# Reading a Helical Interface, One Mutation at a Time

A single tryptophan stands out on this target: the chain has no other, and its broad, greasy ring sits beside charged neighbours. What should a binder place around it, and along the helices on either side? The target is a signal transduction histidine kinase dimerisation/phosphoacceptor domain-containing protein from Bacteriovoracaceae. The binder is a small protein that meets it with two helices.

Structures and binding outcomes here are all computed; none has been measured.

Target sequence: MLNSQNEKDLGTQVLVHDINSSLSALQGALEVIKDEWRSNPELVEKILPLTLEKINQLHLQLNNYRNFQHKFPLLKNR

Starting design: MSLIDFILGQLLGIRKSVAELKEAYRRDGKDPEVRRFIEFLDRFHEQLDDLIFLAIAIAIDIWRERRRKKKKKKKKKKKKK

Here is the predicted structure of the unmutated complex.
Amino acid sequence: MLNSQNEKDLGTQVLVHDINSSLSALQGALEVIKDEWRSNPELVEKILPLTLEKINQLHLQLNNYRNFQHKFPLLKNR
Amino acid sequence: MSLIDFILGQLLGIRKSVAELKEAYRRDGKDPEVRRFIEFLDRFHEQLDDLIFLAIAIAIDIWRERRRKKKKKKKKKKKKK
């Protein structure tokens, strides 16, 4: 029926789920940093670069989400 | 609430957590290692703001698409009459 709309909806769900997973990981890492930075700064030093890697991953995931929306914004009549 | 609105809310919450952490580090003073953490958190904060702006752009794209779909449905109803 509307296969392009169904593909957009399924692709959007996968991308949003991946983005939410990355957000949860970043939030968890920041909570560990908040709890440990006074008592265990060496652990925090190891975790901080991982949070930057996760932000870079989120940039890619959000750009993919935006590009996916642009790929299907012109749904032609069928 | 749209999924992008949820993502934006989560990013703003993370931004608040980073700001609170930066303030806590500043209270512990002039230790050079503490200053290195603050500098890292400043850089992280800037990259997080870039990500938030991207999420806002996506939210605007979705709102514009919904408006176009609403106009398209109105035109179809008029032509059927």

Each design below mutates the incumbent, the best design so far.

## L21M, Y25L, D61Y

On binder helix 1, L21 touches the target's I33 and W37, and Y25 also rests on W37. On helix 2, D61 forms a salt bridge with the target's R66. What happens when all three change?

The design is predicted to weaken binding greatly, so the incumbent stays. The model finds no reliable pose, leaving no new contacts to read. Losing the negative charge opposite R66 may contribute, but three mutations share the result.

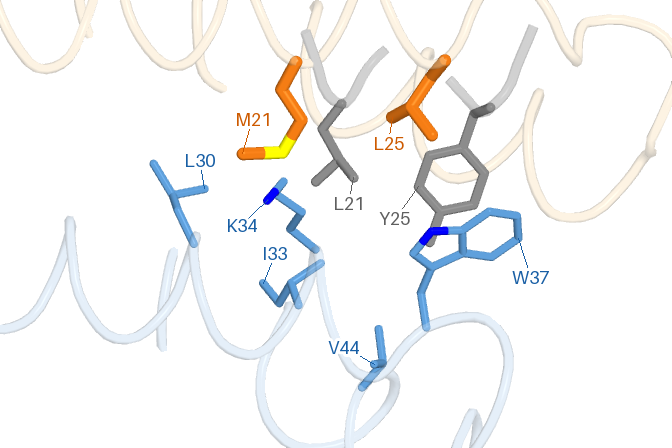
L21M and Y25L, with old side chains in gray, new ones in orange and target residues L30, I33, K34, W37 and V44 in blue. Here and below, any dashes link polar atoms that lie close in one sampled model; the text counts only contacts that most of the models share.

## Q10R, K69R

Binder Q10, on helix 1, hydrogen-bonds to the target's Q27. K69, late in helix 2, has no steady contact. Does arginine suit either place?

This design is predicted to strengthen binding, and both mutations carry forward. R10 now hydrogen-bonds to the side chains of target N20, S24 and Q27 and to N20's backbone, while resting on L23. R69 still touches nothing steadily, so the longer, charged R10 is the likelier source of the gain, though neither mutation is tested alone.

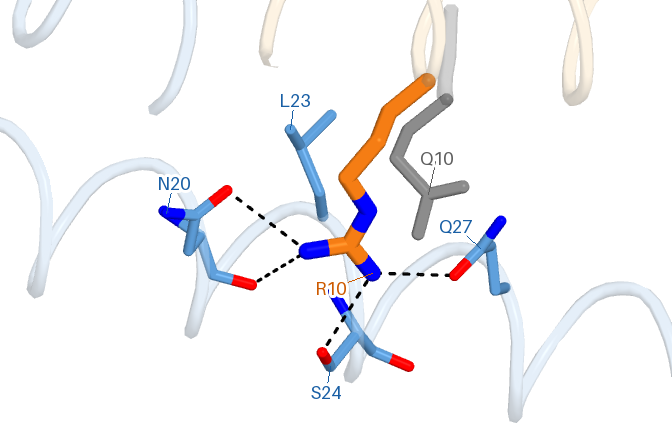
Q10R beside target residues N20, L23, S24 and Q27.

## R10P, L21A, D61Y

R10 holds the polar network just described. L21 touches target I33 and K34, and D61 pairs with R66 and hydrogen-bonds to H70. Could the binder manage with proline, alanine and tyrosine here?

Binding is predicted to weaken greatly, and the incumbent is kept. No dependable pose emerges. Proline tends to disrupt helices and cannot replace arginine's hydrogen bonds, a plausible cause, but the other two mutations may matter as much.

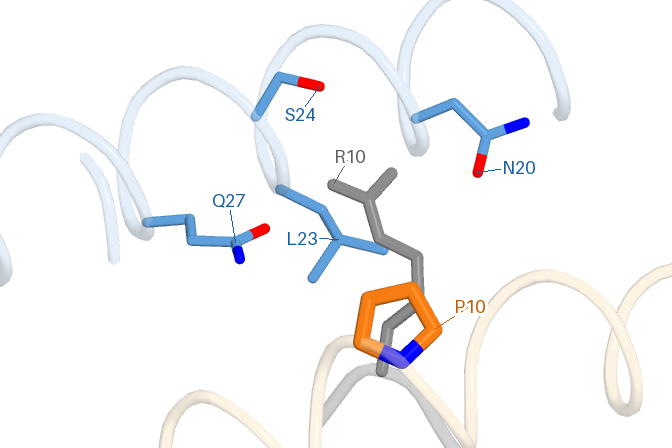
R10P beside target residues N20, L23, S24 and Q27.

## L3I, L51F

Near the start of helix 1, binder L3 touches target V16. On helix 2, L51 lies against L58, H59 and L62. Both replacements stay greasy; is that enough?

The model predicts much weaker binding and settles on no clear pose, so the incumbent stands. Phenylalanine's extra bulk may fit poorly at 51, but the contacts cannot confirm this or separate the two mutations.

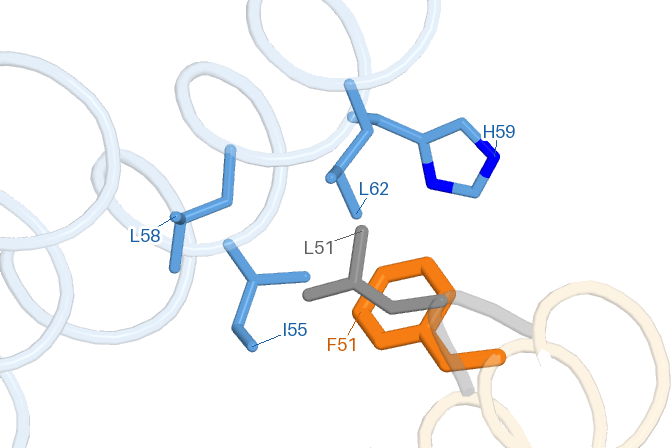
L51F laid onto the earlier design's pose, with target residues I55, L58, H59 and L62.

## A24I, R36Y

Binder A24 only grazes the target's W37. R36, on helix 2, forms a salt bridge with target E45. What if one position gains bulk while the other gives up its charge?

Binding is predicted to stay about the same, and the incumbent is retained. I24 makes fuller contact with W37, whereas Y36 has no steady partner. The added greasy contact may offset the lost salt bridge, though the pair cannot prove it.

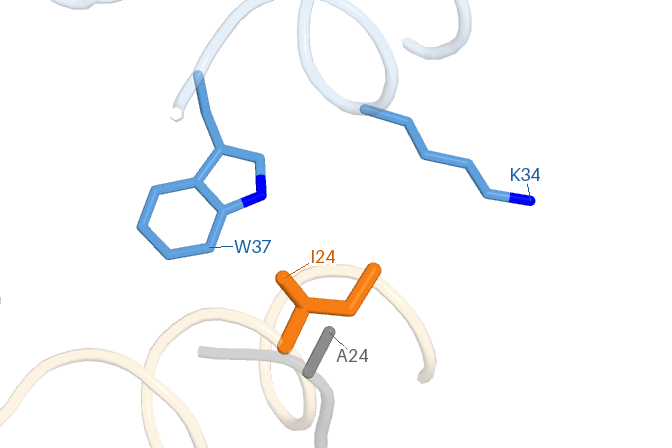
A24I beside target residues K34 and W37.

## R10Y, Y25W, L48N

R10 still anchors the network around N20, S24 and Q27. Y25 rests on the target's W37, and L48, on helix 2, makes slight contact with I55. How do two aromatic residues and an asparagine fare?

The design is predicted to weaken binding greatly; the incumbent remains. Again there is no trustworthy pose. Polar N48 is a poor match for greasy I55, one possible reason among three mutations.

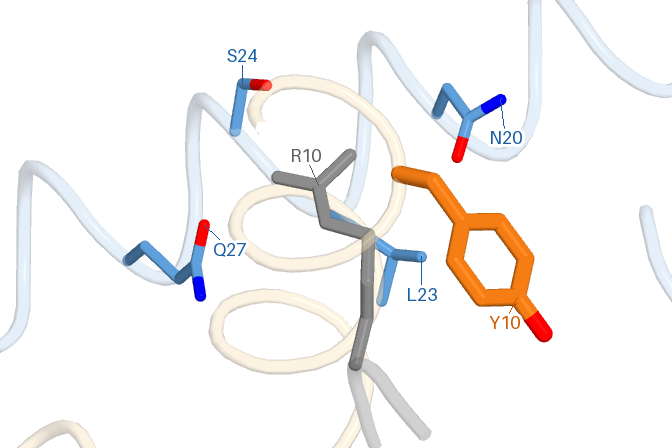
R10Y laid onto the earlier design's pose, with target residues N20, L23, S24 and Q27.

## L54W, D61Q

Binder L54 lies against target L62 on helix 2. One stretch further along, D61 holds its salt bridge with R66 and its hydrogen bond to H70. Is a larger ring, or a neutral side chain, tolerated?

Together they are predicted to weaken binding greatly, without a settled pose, so neither is adopted. Glutamine is polar but uncharged and cannot keep the salt bridge, which may explain part of the loss. Tryptophan's share is unknown.

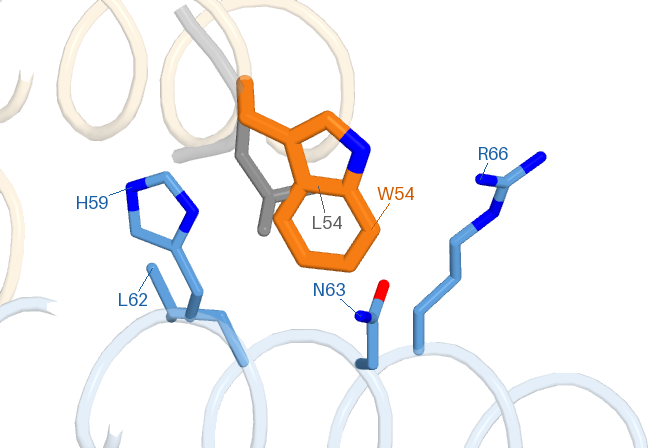
L54W beside target residues H59, L62, N63 and R66.

## S17F, L48F

S17, on helix 1, has no steady contact, and L48 still only brushes the target's I55. Would a phenylalanine at each find something to touch?

This design is predicted to strengthen binding by a large margin and becomes the incumbent. F17 reaches target L30, E31 and K34, while F48 covers L26 and I55. The larger greasy surfaces probably help, but the credit cannot be divided. Elsewhere, Y25 gains a hydrogen bond to W37.

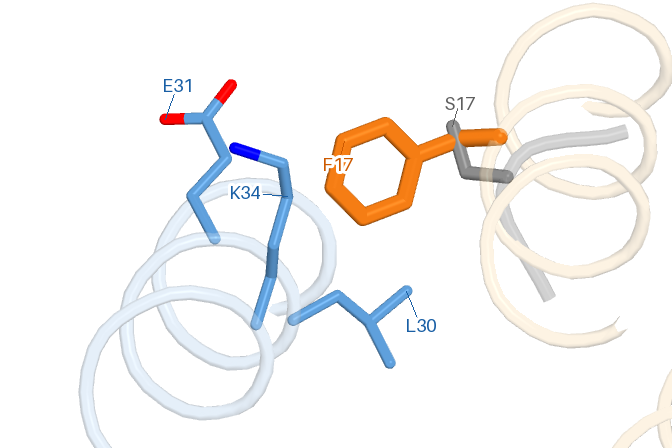
S17F beside target residues L30, E31 and K34.

## F40Y, W63R

Binder F40 touches the target's L48 and L52 from helix 2. W63 has no steady contact. What do a ring hydroxyl and a swap from tryptophan to arginine change?

Binding is predicted to hold about level, and neither mutation is carried forward. Y40 keeps both contacts and adds P49, while R63 remains without a partner. Tyrosine retains the aromatic ring, which likely preserves the packing.

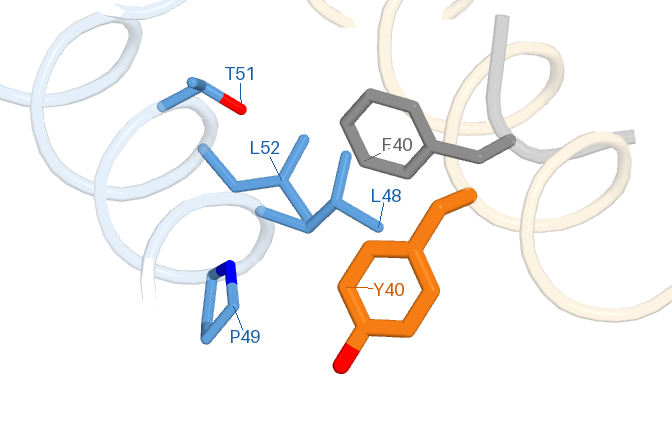
F40Y beside target residues L48, P49, T51 and L52.

## I14T, F48L

I14, on helix 1, lies against target L23 and Q27. F48 covers L26 and I55. Can this region accept a threonine and a return to leucine?

The pair is predicted to weaken binding greatly, and the incumbent stays. No credible pose appears. Threonine is smaller and more polar than isoleucine, a likely handicap beside L23, but F48L could also be responsible.

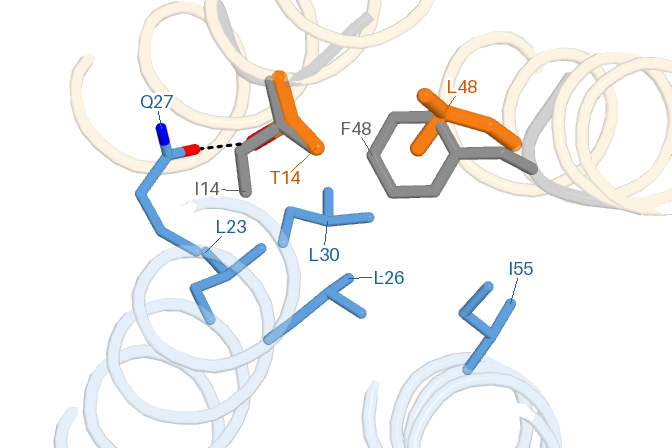
I14T and F48L beside target residues L23, L26, Q27, L30 and I55.

## F37A, F48A, L54M

On helix 2, F37 touches the target's I33 and W37, F48 touches L26 and I55, and L54 meets H59 and L62. How much depends on these side chains?

The design is predicted to weaken binding, plainly though not drastically, and the incumbent is unchanged. A37 and A48 lose steady contact, while M54 still reaches L62 and now N63. Removing two large greasy rings is the probable cause, though the three mutations are not separated.

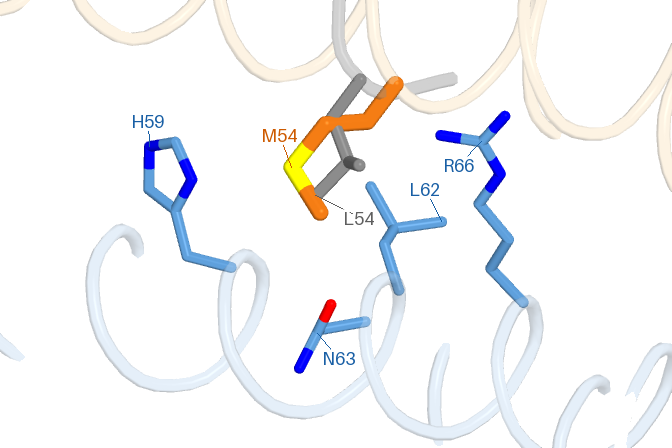
L54M beside target residues H59, L62, N63 and R66.

## F6A, F40Y

Binder F6 rests on the target's N20 from helix 1. F40 again touches L48 and L52. Does trimming one ring matter while the other gains a hydroxyl?

Binding is predicted to be about equal, so the incumbent stays. A6 loses N20; Y40 keeps its contacts and adds P49. F6's polar neighbour may offer little to a greasy ring, which would make its loss cheap.

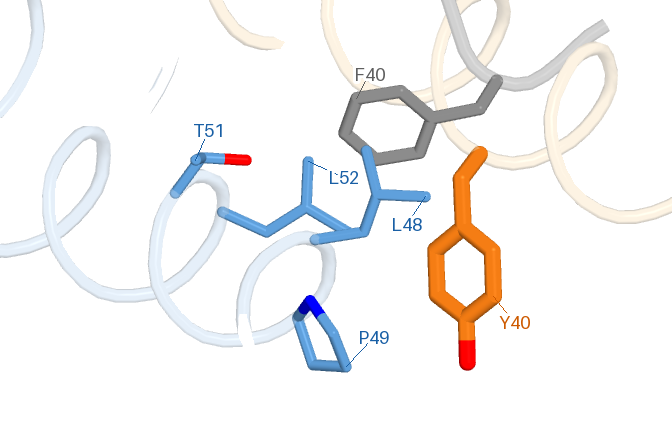
F40Y beside target residues L48, P49, T51 and L52.

## L3A, Y25L, E33H

L3 touches the target's V16. Y25 contacts W37 and R38 and hydrogen-bonds to W37. At the start of helix 2, E33 brushes W37. What follows from a smaller residue, a lost hydroxyl and a lost negative charge?

This design is predicted to strengthen binding, and all three mutations carry forward. A3 still meets V16, and L25 still covers W37 without the hydrogen bond. H33 touches P41 and hydrogen-bonds to E45. Removing a negative charge near E45 may help, but no single mutation is isolated.

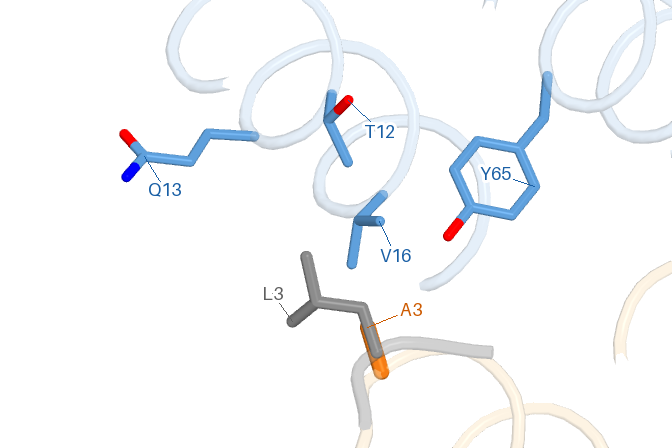
L3A beside target residues T12, Q13, V16 and Y65.

## R10V, F44I, Q47Y

R10 retains its hydrogen bonds to target N20, S24 and Q27. On helix 2, F44 reaches L26, L30, T51, L52 and I55, and Q47 touches I55. Can greasy V10, slimmer I44 and aromatic Y47 do as well?

They are predicted to weaken binding, and the incumbent is kept. V10 touches only L23, and I44 loses L26 and L30. Y47 keeps I55 and gains a hydrogen bond to N56. Valine's inability to replace arginine's hydrogen bonds probably costs something, though F44I may too.

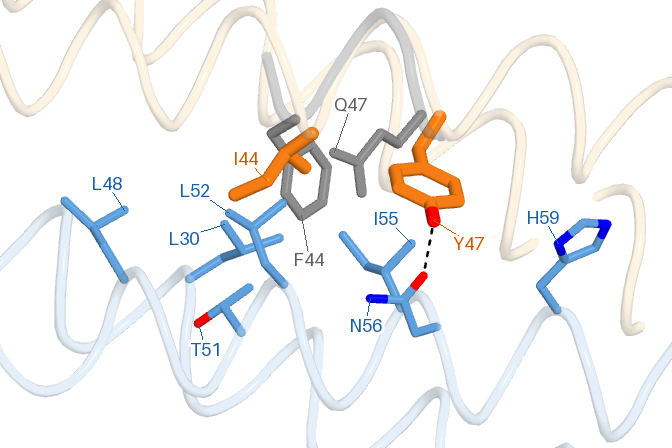
F44I and Q47Y beside target residues L30, L48, T51, L52, I55, N56 and H59.

## S2P, F40Y

S2 lies in the loop before helix 1, without steady contact. F40 now touches the target's L48, P49 and L52. Does either mutation register?

Binding is predicted to change little, if at all, and the incumbent stays. P2 touches nothing steadily, and Y40 keeps all three contacts, consistent with the similar ring. H33 loses its hydrogen bond to E45 without a clear penalty.

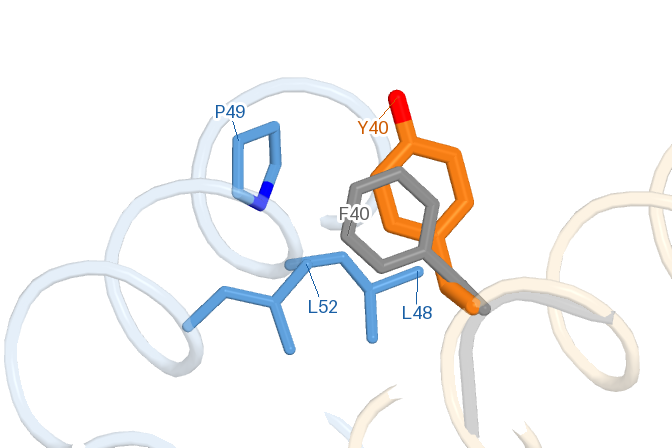
F40Y beside target residues L48, P49 and L52.

## F40Y, I62V

F40 holds the same three target contacts, and I62, late in helix 2, touches Y65. What if F40 gains a hydroxyl while I62 gets shorter?

The prediction is again roughly unchanged binding, and neither mutation is adopted. Y40 keeps its partners; the smaller V62 loses Y65. That edge contact may contribute little.

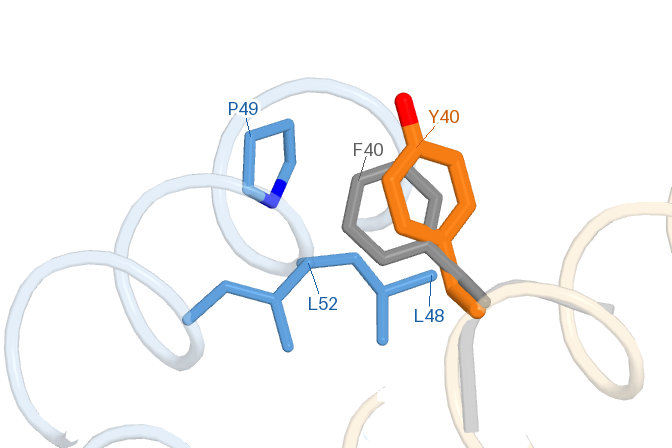
F40Y beside target residues L48, P49 and L52.

## I14L, R66E

I14 touches the target's L26. The binder's own R66, not to be confused with the target's, has no steady contact. Do a reshaped greasy side chain and a reversed charge matter?

Binding is predicted to remain about the same, so the incumbent stands. L14 shifts to Q27, and binder E66 still touches nothing. Leucine matches isoleucine in size and greasiness, which may explain the tolerance.

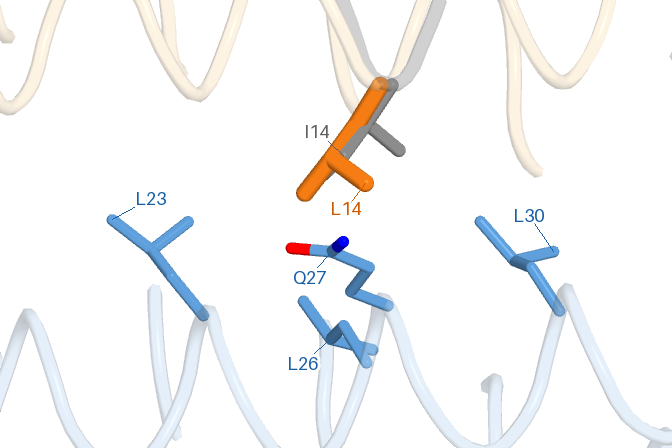
I14L beside target residues L23, L26, Q27 and L30.

## The whole design

The overall best is the design carrying Q10R, K69R, S17F, L48F, L3A, Y25L and E33H. It is predicted to bind far more strongly than the start.

Final design: MSAIDFILGRLLGIRKFVAELKEALRRDGKDPHVRRFIEFLDRFHEQFDDLIFLAIAIAIDIWRERRRRKKKKKKKKKKKK

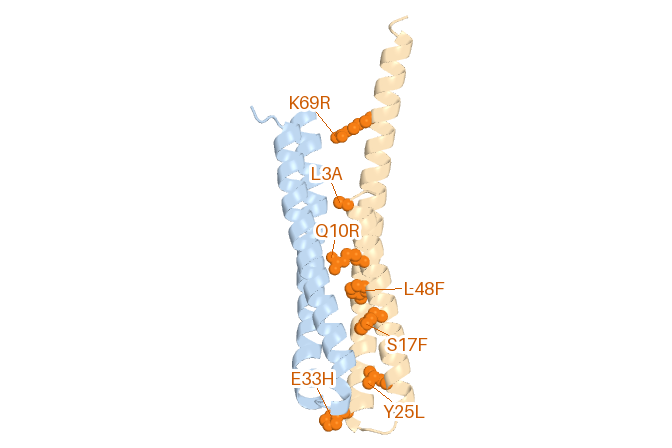
The whole final complex, with the target in pale blue, the binder in pale orange and the side chains that differ from the start as orange spheres.

## What this target wants from a binder

The predictions favor a long greasy seam with polar contacts at chosen points. On helix 1, they favor arginine at 10, facing target N20, S24 and Q27: proline, tyrosine and valine there all appear in weaker designs, though always with other mutations. Position 14 seems to want a greasy side chain, isoleucine or leucine, and phenylalanine at 17 is favored beside L30, E31 and K34. Around W37, leucine at 25 works in the final design, although it also appeared in a much weaker combination.

On helix 2, the predictions favor large greasy residues at 37, 44 and 48. Position 40 accepts phenylalanine or tyrosine in every pairing tried. An aspartate at 61 suits the target's R66; every design that replaces it is predicted to be much weaker, but never by that mutation alone. Histidine at 33 avoids placing a negative charge near E45.

The predictions advise caution with polar residues at 14 and 48, and with changes at 21, 51 and 54, where the evidence is tangled. Positions 2, 6, 62, 63 and the binder's 66 look more forgiving. Testing the mutations singly would show which of these lessons stand on their own.